# Nanobody design against a DUF4440 domain-containing protein

Target, the DUF4440 domain-containing protein of Sorangium cellulosum: MKALTTTDFLIYENGKILNNDSLIDIISGSPYTKVTYSFENFTINVDNNSGSIRYSNHGEFVKDDASVITRDWLESATFKKVGDEWKLDFIHSTVKK

Starting nanobody, numbered sequentially along the chain: QVQLQESGGGLVMTGGSLRLSCAVSGRTLSGLVIAWFRQAPGKEREFVSGMHWSLNVYYSADSVKDRFTISRDKTKNTVYLQMNSLKPEDTAVYYCAASYNSYIALLLIAEAYNYWGQGTQVTVSS

Predicted starting complex, target first:
């Protein structure tokens, strides 16, 4: 996981600054039995050694009792090429509304 | 080392269905994300649908989520893309790609995938 981000990696989420793995590991330690993400309004720009992406993200999270929680986000990220690998540099995520 | 081979492309009429297969081989599949990208003539590769090999986590472009379903068969080490209600704009070369990356933002860009198949042509005629 740490190999997937730059050393200065930051997350801005709903007015807070976070500095690690919170977005990615929600599934592995959570009560959800199934997660589905759907994405729209992609804007992707990739140059030789850097890039950015922004998109709308709709998530559906199924719990053990079969109830479903939904969330919608507006998300953007920057990423950089380090050696032959693309690494995440920055993510900004806000609840859509 | 991960190796991918697509099959199942072809010519189909508008409204028809196709199922693409991606045979996956390698040392460790449990952390792998496998995704389908497509590339129409003159366009960039674009994300279509993906899933985690081990976890019950699925990813989709909203534009195809109601028509395309991704799945896998662990006994055959194969990922499938069931494409229904096909339209002429679905015409493209479809690629299977794989990465051990789990960050969502990176899963949407082709550059973040290290392993690729050769592609299979899908042509949807009117």
């Amino acid at each position: 996981m740490k190999a997937l981000t730059t050393t200065d990696f930051l997350i801005y989420e709903n007015g807070k600054i976070l500095n690690n793995d919170s977005l990615i590991d929600i599934i592995s330690g959570s009560p959800y039995t199934k997660v589905t993400y759907s994405f729209e309004n992609f804007t992707i720009n990739v140059d030789n050694n850097s890039g950015s992406i922004r998109y709308s993200n709709h998530g559906e999270f199924v719990k053990d009792d079969a109830s479903v929680i939904t969330r919608d986000w507006l998300e953007s990220a920057t990423f950089k090429k380090v050696g032959d690998e693309w690494k995440l540099d920055f993510i900004h995520s806000t609840v859509k509304k | 080392q991960v190796q991918l081979q697509e099959s199942g492309g072809g010519l189909v009429m508008t409204g028809g269905s196709l199922r693409l297969s991606c045979a996956v081989s390698g040392r460790t599949l449990s952390g792998l994300v496998i995704a389908w990208f497509r590339q129409a003539p003159g366009k960039e590769r674009e994300f279509v649908s993906g899933m985690h090999w081990s976890l019950n986590v699925y990813y989709s472009a909203d534009s195809v989520k109601d028509r395309f379903t991704i799945s896998r068969d662990k006994t055959k080490n194969t990922v499938y893309l069931q494409m229904n209600s096909l339209k002429p704009e679905d015409t493209a070369v479809y690629y299977c790609a794989a990465s051990y990356n789990s960050y969502i933002a990176l899963l949407l860009i082709a550059e973040a995938y290290n392993y690729w198949g050769q592609g299979t042509q899908v042509t949807v005629s009117s």

Every structure and binding outcome here is computed, not measured.

1. Carrying S102L + I109F + E111N, the binder is predicted to bind worse than the starting design, our reference. In CDR3, Ile109 lies against target Ile44 and Phe79, whereas Phe109 meets Ile53 instead. Asn111 gives up the glutamate's packing on target Val46 and Trp86, and Leu102 finds no steady partner. The pose shifts, perhaps to accommodate the larger ring.

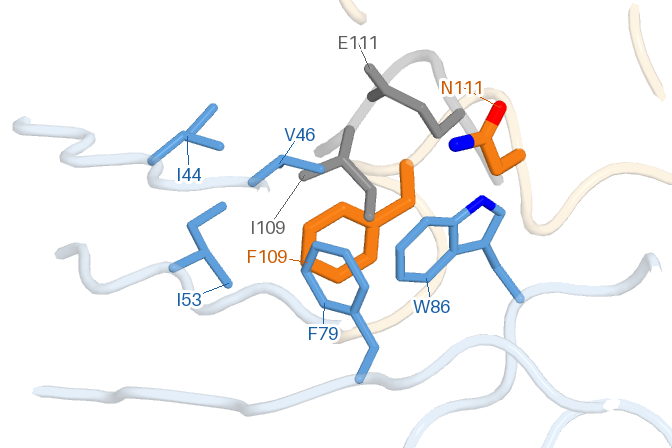
I109F + E111N near target Ile44, Phe79 and Trp86, with old side chains gray, new ones orange and target residues blue. The close-ups each come from a single predicted structure, whose polar contacts are dashed; a bond that most other predictions lack is treated as absent in the text.

2. Predicted affinity following Y59R + S102N + L108Y turns out far lower. No reliable pose emerges. In the reference, CDR2 Tyr59 and CDR3 Leu108 both press on target Phe39, so adding charge and bulk around this nonpolar ring may be costly.

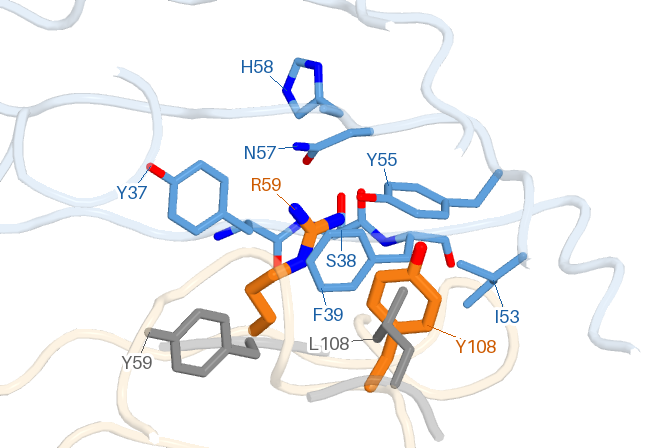
L108Y + Y59R overlaid on the reference pose, near target Tyr37, Phe39 and Tyr55.

3. Within the binder, I104V + L108F decreases predicted affinity. Val104 trades target Tyr37 for Tyr55, and Phe108 adds target Phe42 to the leucine's partners. However, binder Ile109 and Glu111 lose target Ile44 and Val46, so a local gain may come at the neighbors' expense.

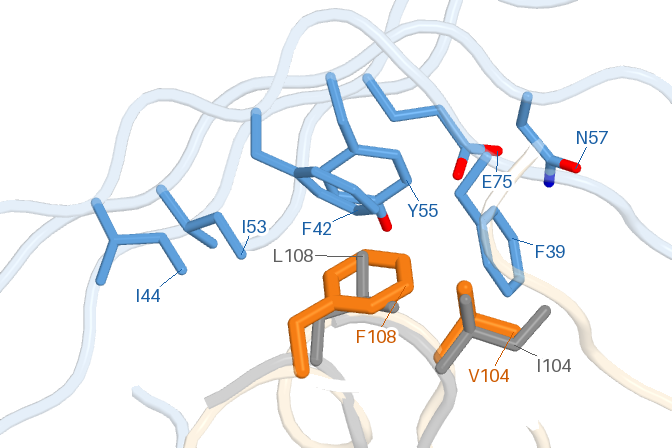
L108F + I104V near target Phe39, Phe42 and Tyr55.

4. With Y103V + I109P + N114E, the binder is expected to bind far worse. The complex cannot be placed with confidence. The swaps remove the Tyr103 ring from target Met1, Leu4 and Leu88 and put a backbone-restricting proline at a packed position, and either could matter.

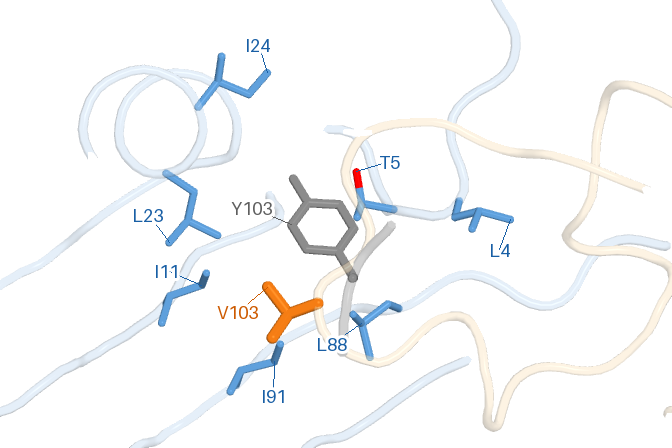
Y103V near target Leu4, Leu23 and Leu88.

5. Computed affinity after S102P + L108E is far lower. The pose is again uncertain. Binder Ser102 only grazes the target, but Leu108 sits among target Phe39, Ile53 and Tyr55. Burying a carboxylate there, stripped of its water, is the likelier problem.

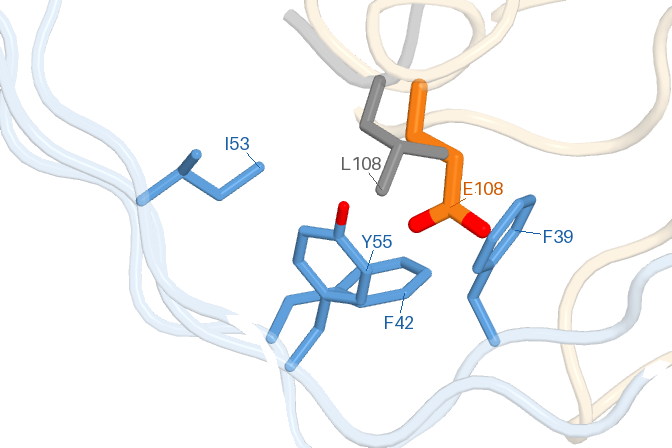
L108E overlaid on the reference pose, near target Phe39, Ile53 and Tyr55.

6. The N56A + Y103R + L106Y swaps sharply decrease predicted affinity. Ala56 in CDR2 loses a hydrogen bond to the backbone of target Thr33. Arg103 lies among greasy target residues Leu23, Leu88 and Ile91, while Tyr106 exchanges packing on Phe79 and Leu88 for a hydrogen bond to the Trp86 backbone. The pose moves, and the new bond evidently does not compensate.

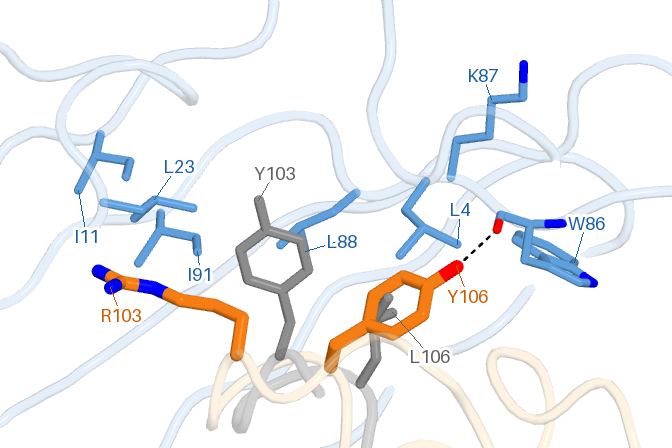
Y103R + L106Y near target Trp86, Leu88 and Ile91.

7. Carrying S102D + I104Y, the binder is modelled to bind much like the reference. Tyr104 keeps the isoleucine's contacts with target Tyr37 and Phe39, reaches Tyr55, and hydrogen-bonds to Asn57 and Glu75. Asp102 stays peripheral. The new bonds may merely replace bonds to water, and the swaps are not kept.

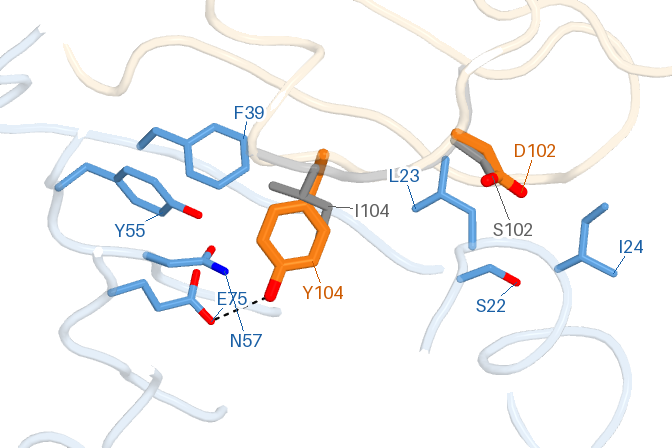
I104Y + S102D near target Tyr55, Asn57 and Glu75.

8. Predicted affinity following Y103W + A105M + I109T is far lower. Trp103 spreads across more of the target, including Phe9, Leu23 and Ile91, and Met105 reaches Tyr55, Ala77 and Ile91. The smaller, polar Thr109 keeps target Phe79 but loses Ile44. That loss or crowding may be responsible, since the added contacts alone would suggest a gain.

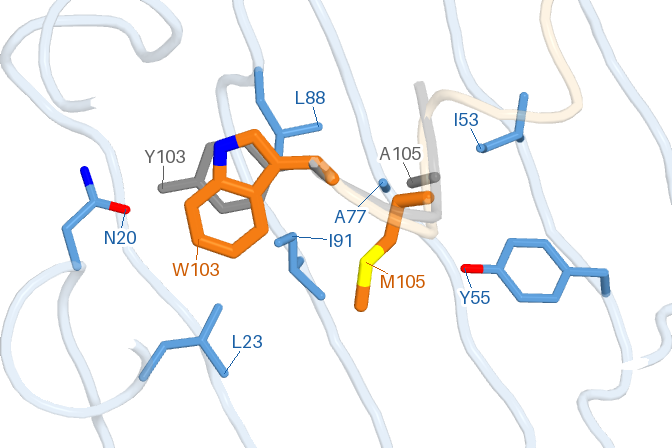
Y103W + A105M near target Leu23, Ala77 and Ile91.

9. In the binder, Y58E + Y59F + L108Y greatly decreases expected affinity. No dependable pose is found. In the reference, Tyr58 rests on target Lys34 while its backbone pairs with Val35 and Tyr37. Glutamate might disturb that strand pairing, though L108Y, shared with step 2, is also a suspect.

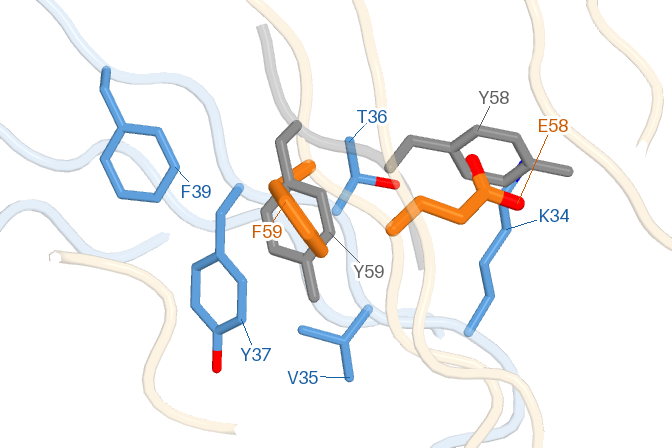
Y58E + Y59F near target Lys34, Tyr37 and Phe39.

10. With N101I + Y103G, the binder is predicted to bind about as well as the reference, which stays. Ile101 only brushes target Leu4, and Gly103 gives up the ring's packing. Binder Phe47, Ser102 and Ile104 pick up target Phe39, Met1 and Tyr55, respectively, which may offset the loss. The ring at 103 appears dispensable here.

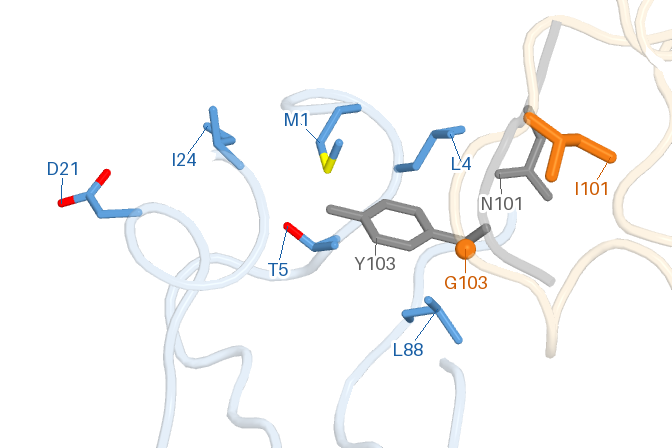
Y103G + N101I near target Met1, Leu4 and Leu88.

11. Computed affinity after V57I + A105P turns out higher. Ile57 keeps the valine's contacts with target Val35 and Tyr37. Where Ala105 hardly reaches the target, Pro105 settles against Ala77, Leu88 and Ile91, and binder Tyr103 gains a hydrogen bond to target Asn20. Proline plausibly fills a nonpolar hollow while stiffening CDR3, although neither swap is tested alone. This design becomes the reference.

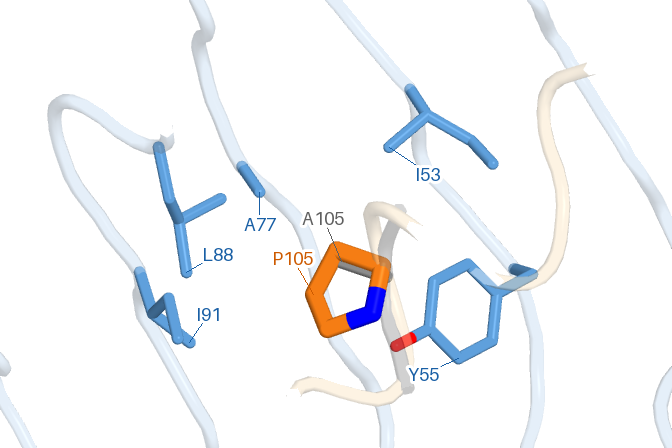
A105P near target Ala77, Leu88 and Ile91.

12. Within the binder, Y103K + P105E strongly decreases predicted affinity. The model offers no trustworthy pose. Both swaps place charges where the reference packs against nonpolar target side chains, including Leu23, Leu88 and Ile91, which probably cannot make up for the lost water.

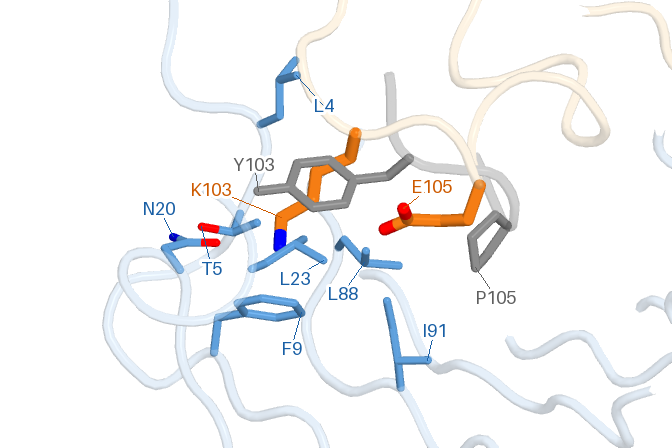
Y103K + P105E overlaid on the reference pose, near target Leu23, Leu88 and Ile91.

13. Carrying I109V + A112G + N114D, the binder is predicted to bind better. Val109 retains target Ile44 and Phe79 with a smaller side chain, and Gly112 drops a marginal contact with Trp86. At 114, a hydrogen bond to target Glu85 gives way to a salt bridge with Lys2. That charge pair is a plausible contributor, but the credit is shared, and all three swaps enter the reference.

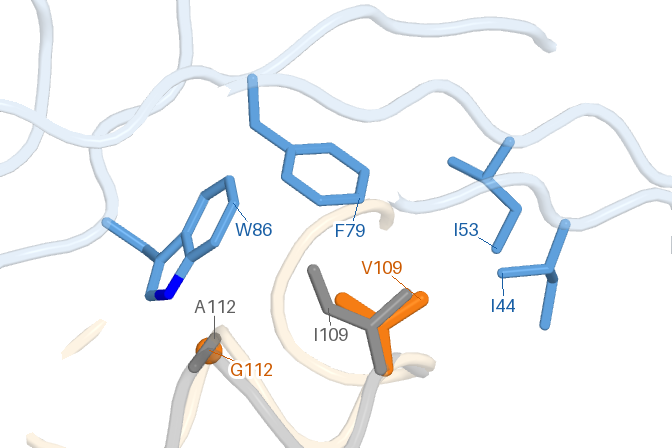
I109V + A112G near target Ile44, Phe79 and Trp86.

14. Expected affinity following Y103N + E111L is far lower. The binder's placement becomes unclear. Asn103 replaces a ring lying on target Leu4, Phe9 and Leu88, and Leu111 replaces the glutamate on Val46 and Trp86. Leucine looks suited to those partners, so contacts alone do not explain any cost at 111.

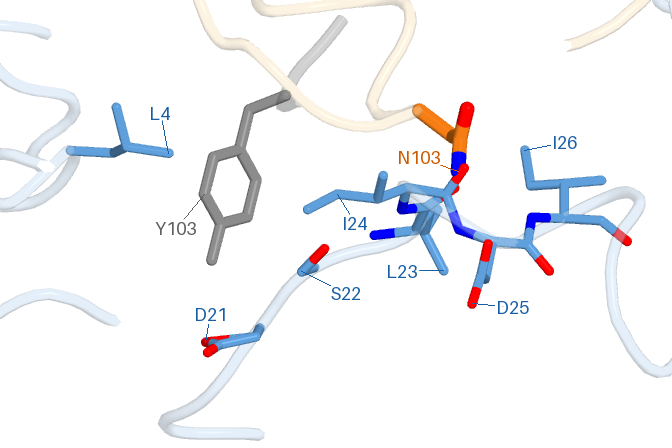
Y103N overlaid on the reference pose, near target Leu4, Asp21 and Ser22.

15. The L55K + S102P + Y103H swaps leave predicted affinity essentially unchanged, and are not kept. Lys55 lets go of target Ile27, Pro102 makes no lasting contact, and His103 covers a smaller patch at Leu23 and Leu88. Tolerance of Pro102 here supports suspecting Glu108 in step 5.

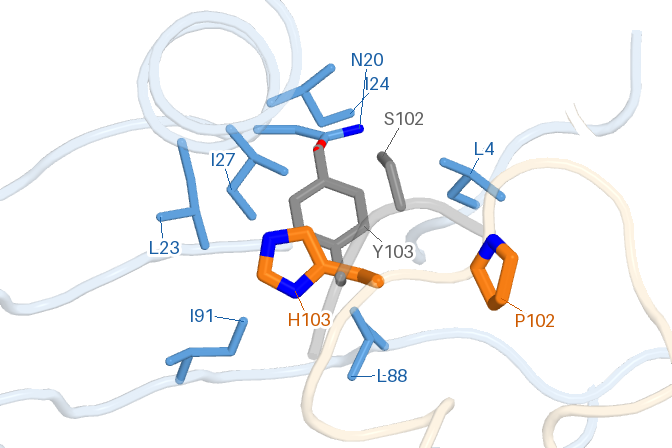
Y103H + S102P near target Leu4, Leu23 and Leu88.

16. With Y100D + Y103G + P105A, the binder is modelled to bind worse. Asp100 loses a faint contact with target Leu4, Gly103 sheds the ring's packing, and Ala105 keeps target Tyr55 but loses Ala77 and Ile91. Since Gly103 is tolerated in step 10, losing proline may be the cause, though the background differs.

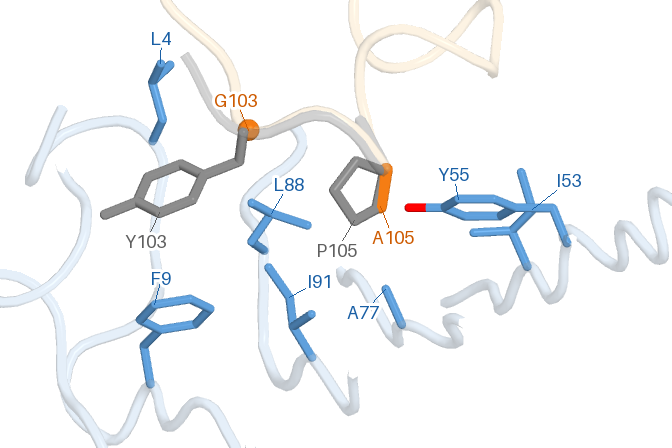
Y103G + P105A near target Tyr55, Ala77 and Ile91.

17. Predicted affinity after Y59D + Y103I is far lower. No convincing complex forms in the model. Asp59 puts a short, charged side chain where tyrosine covers target Tyr37 and Phe39, a likely mismatch. The branched Ile103 may also fit poorly in place of a flat ring.

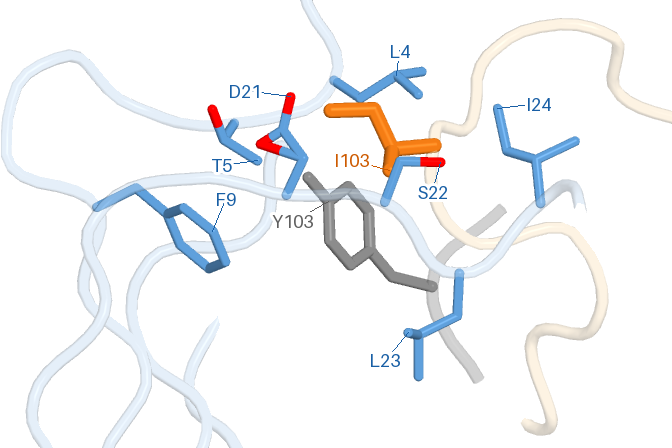
Y103I overlaid on the reference pose, near target Leu4, Phe9 and Ser22.

18. Within the binder, I57V + I104P + E111L greatly decreases computed affinity. Pro104 abandons target Tyr37, Phe39 and Tyr55, while Val57 loses Ile27 and Leu111 loses Val46. Binder Val109 also leaves target Phe79, suggesting that proline at 104 distorts the loop.

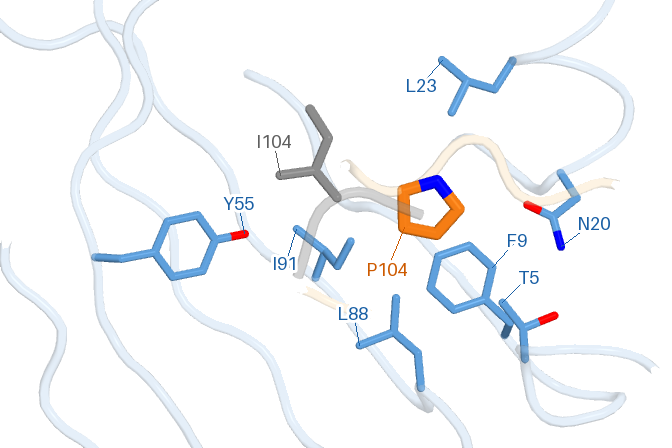
I104P near target Leu23, Tyr55 and Leu88.

The best design is the reference from step 13, carrying V57I + A105P + I109V + A112G + N114D. It is predicted to bind far better than the start, with a confidently modelled interface.

Final sequence: QVQLQESGGGLVMTGGSLRLSCAVSGRTLSGLVIAWFRQAPGKEREFVSGMHWSLNIYYSADSVKDRFTISRDKTKNTVYLQMNSLKPEDTAVYYCAASYNSYIPLLLVAEGYDYWGQGTQVTVSS

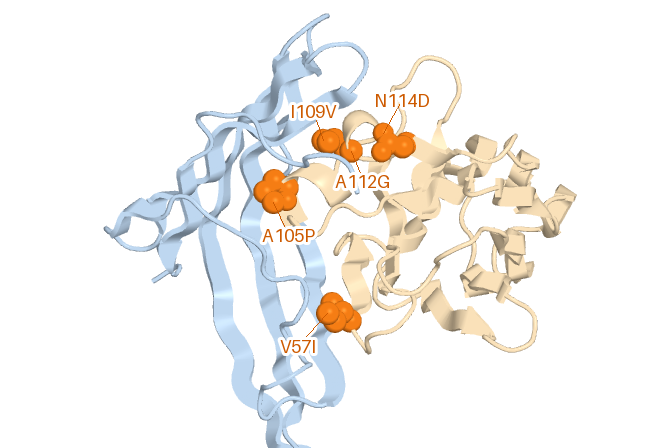
The final complex, with the target pale blue, the binder pale orange and side chains that differ from the start as orange spheres.

The predictions favor a binder that pairs with a target strand and covers the nonpolar surface beside it. Binder Asn56, Tyr58, Ser60 and Asp62 make backbone hydrogen bonds along target Val35, Tyr37 and Phe39, while Ile57 and Tyr59 supply aliphatic and aromatic packing on Tyr37.

In CDR3, they favor moderate hydrophobic side chains: Ile104 and Leu108 on target Phe39 and Tyr55, Pro105 on Ala77 and Ile91, and Leu106 and Val109 on Phe79. At the edge, they favor keeping Glu111 against target Trp86 and an aspartate at 114 near Lys2. Binder position 102 is permissive, 103 can accept histidine or glycine, and 104 can accept tyrosine.

Designs fare worse in the predictions when they carry charges at binder positions 58, 59, 103, 105 or 108, aromatic rings at 106, 108 or 109, or proline at 104 or 109. Because every swap comes with others, these preferences remain inferences from combinations.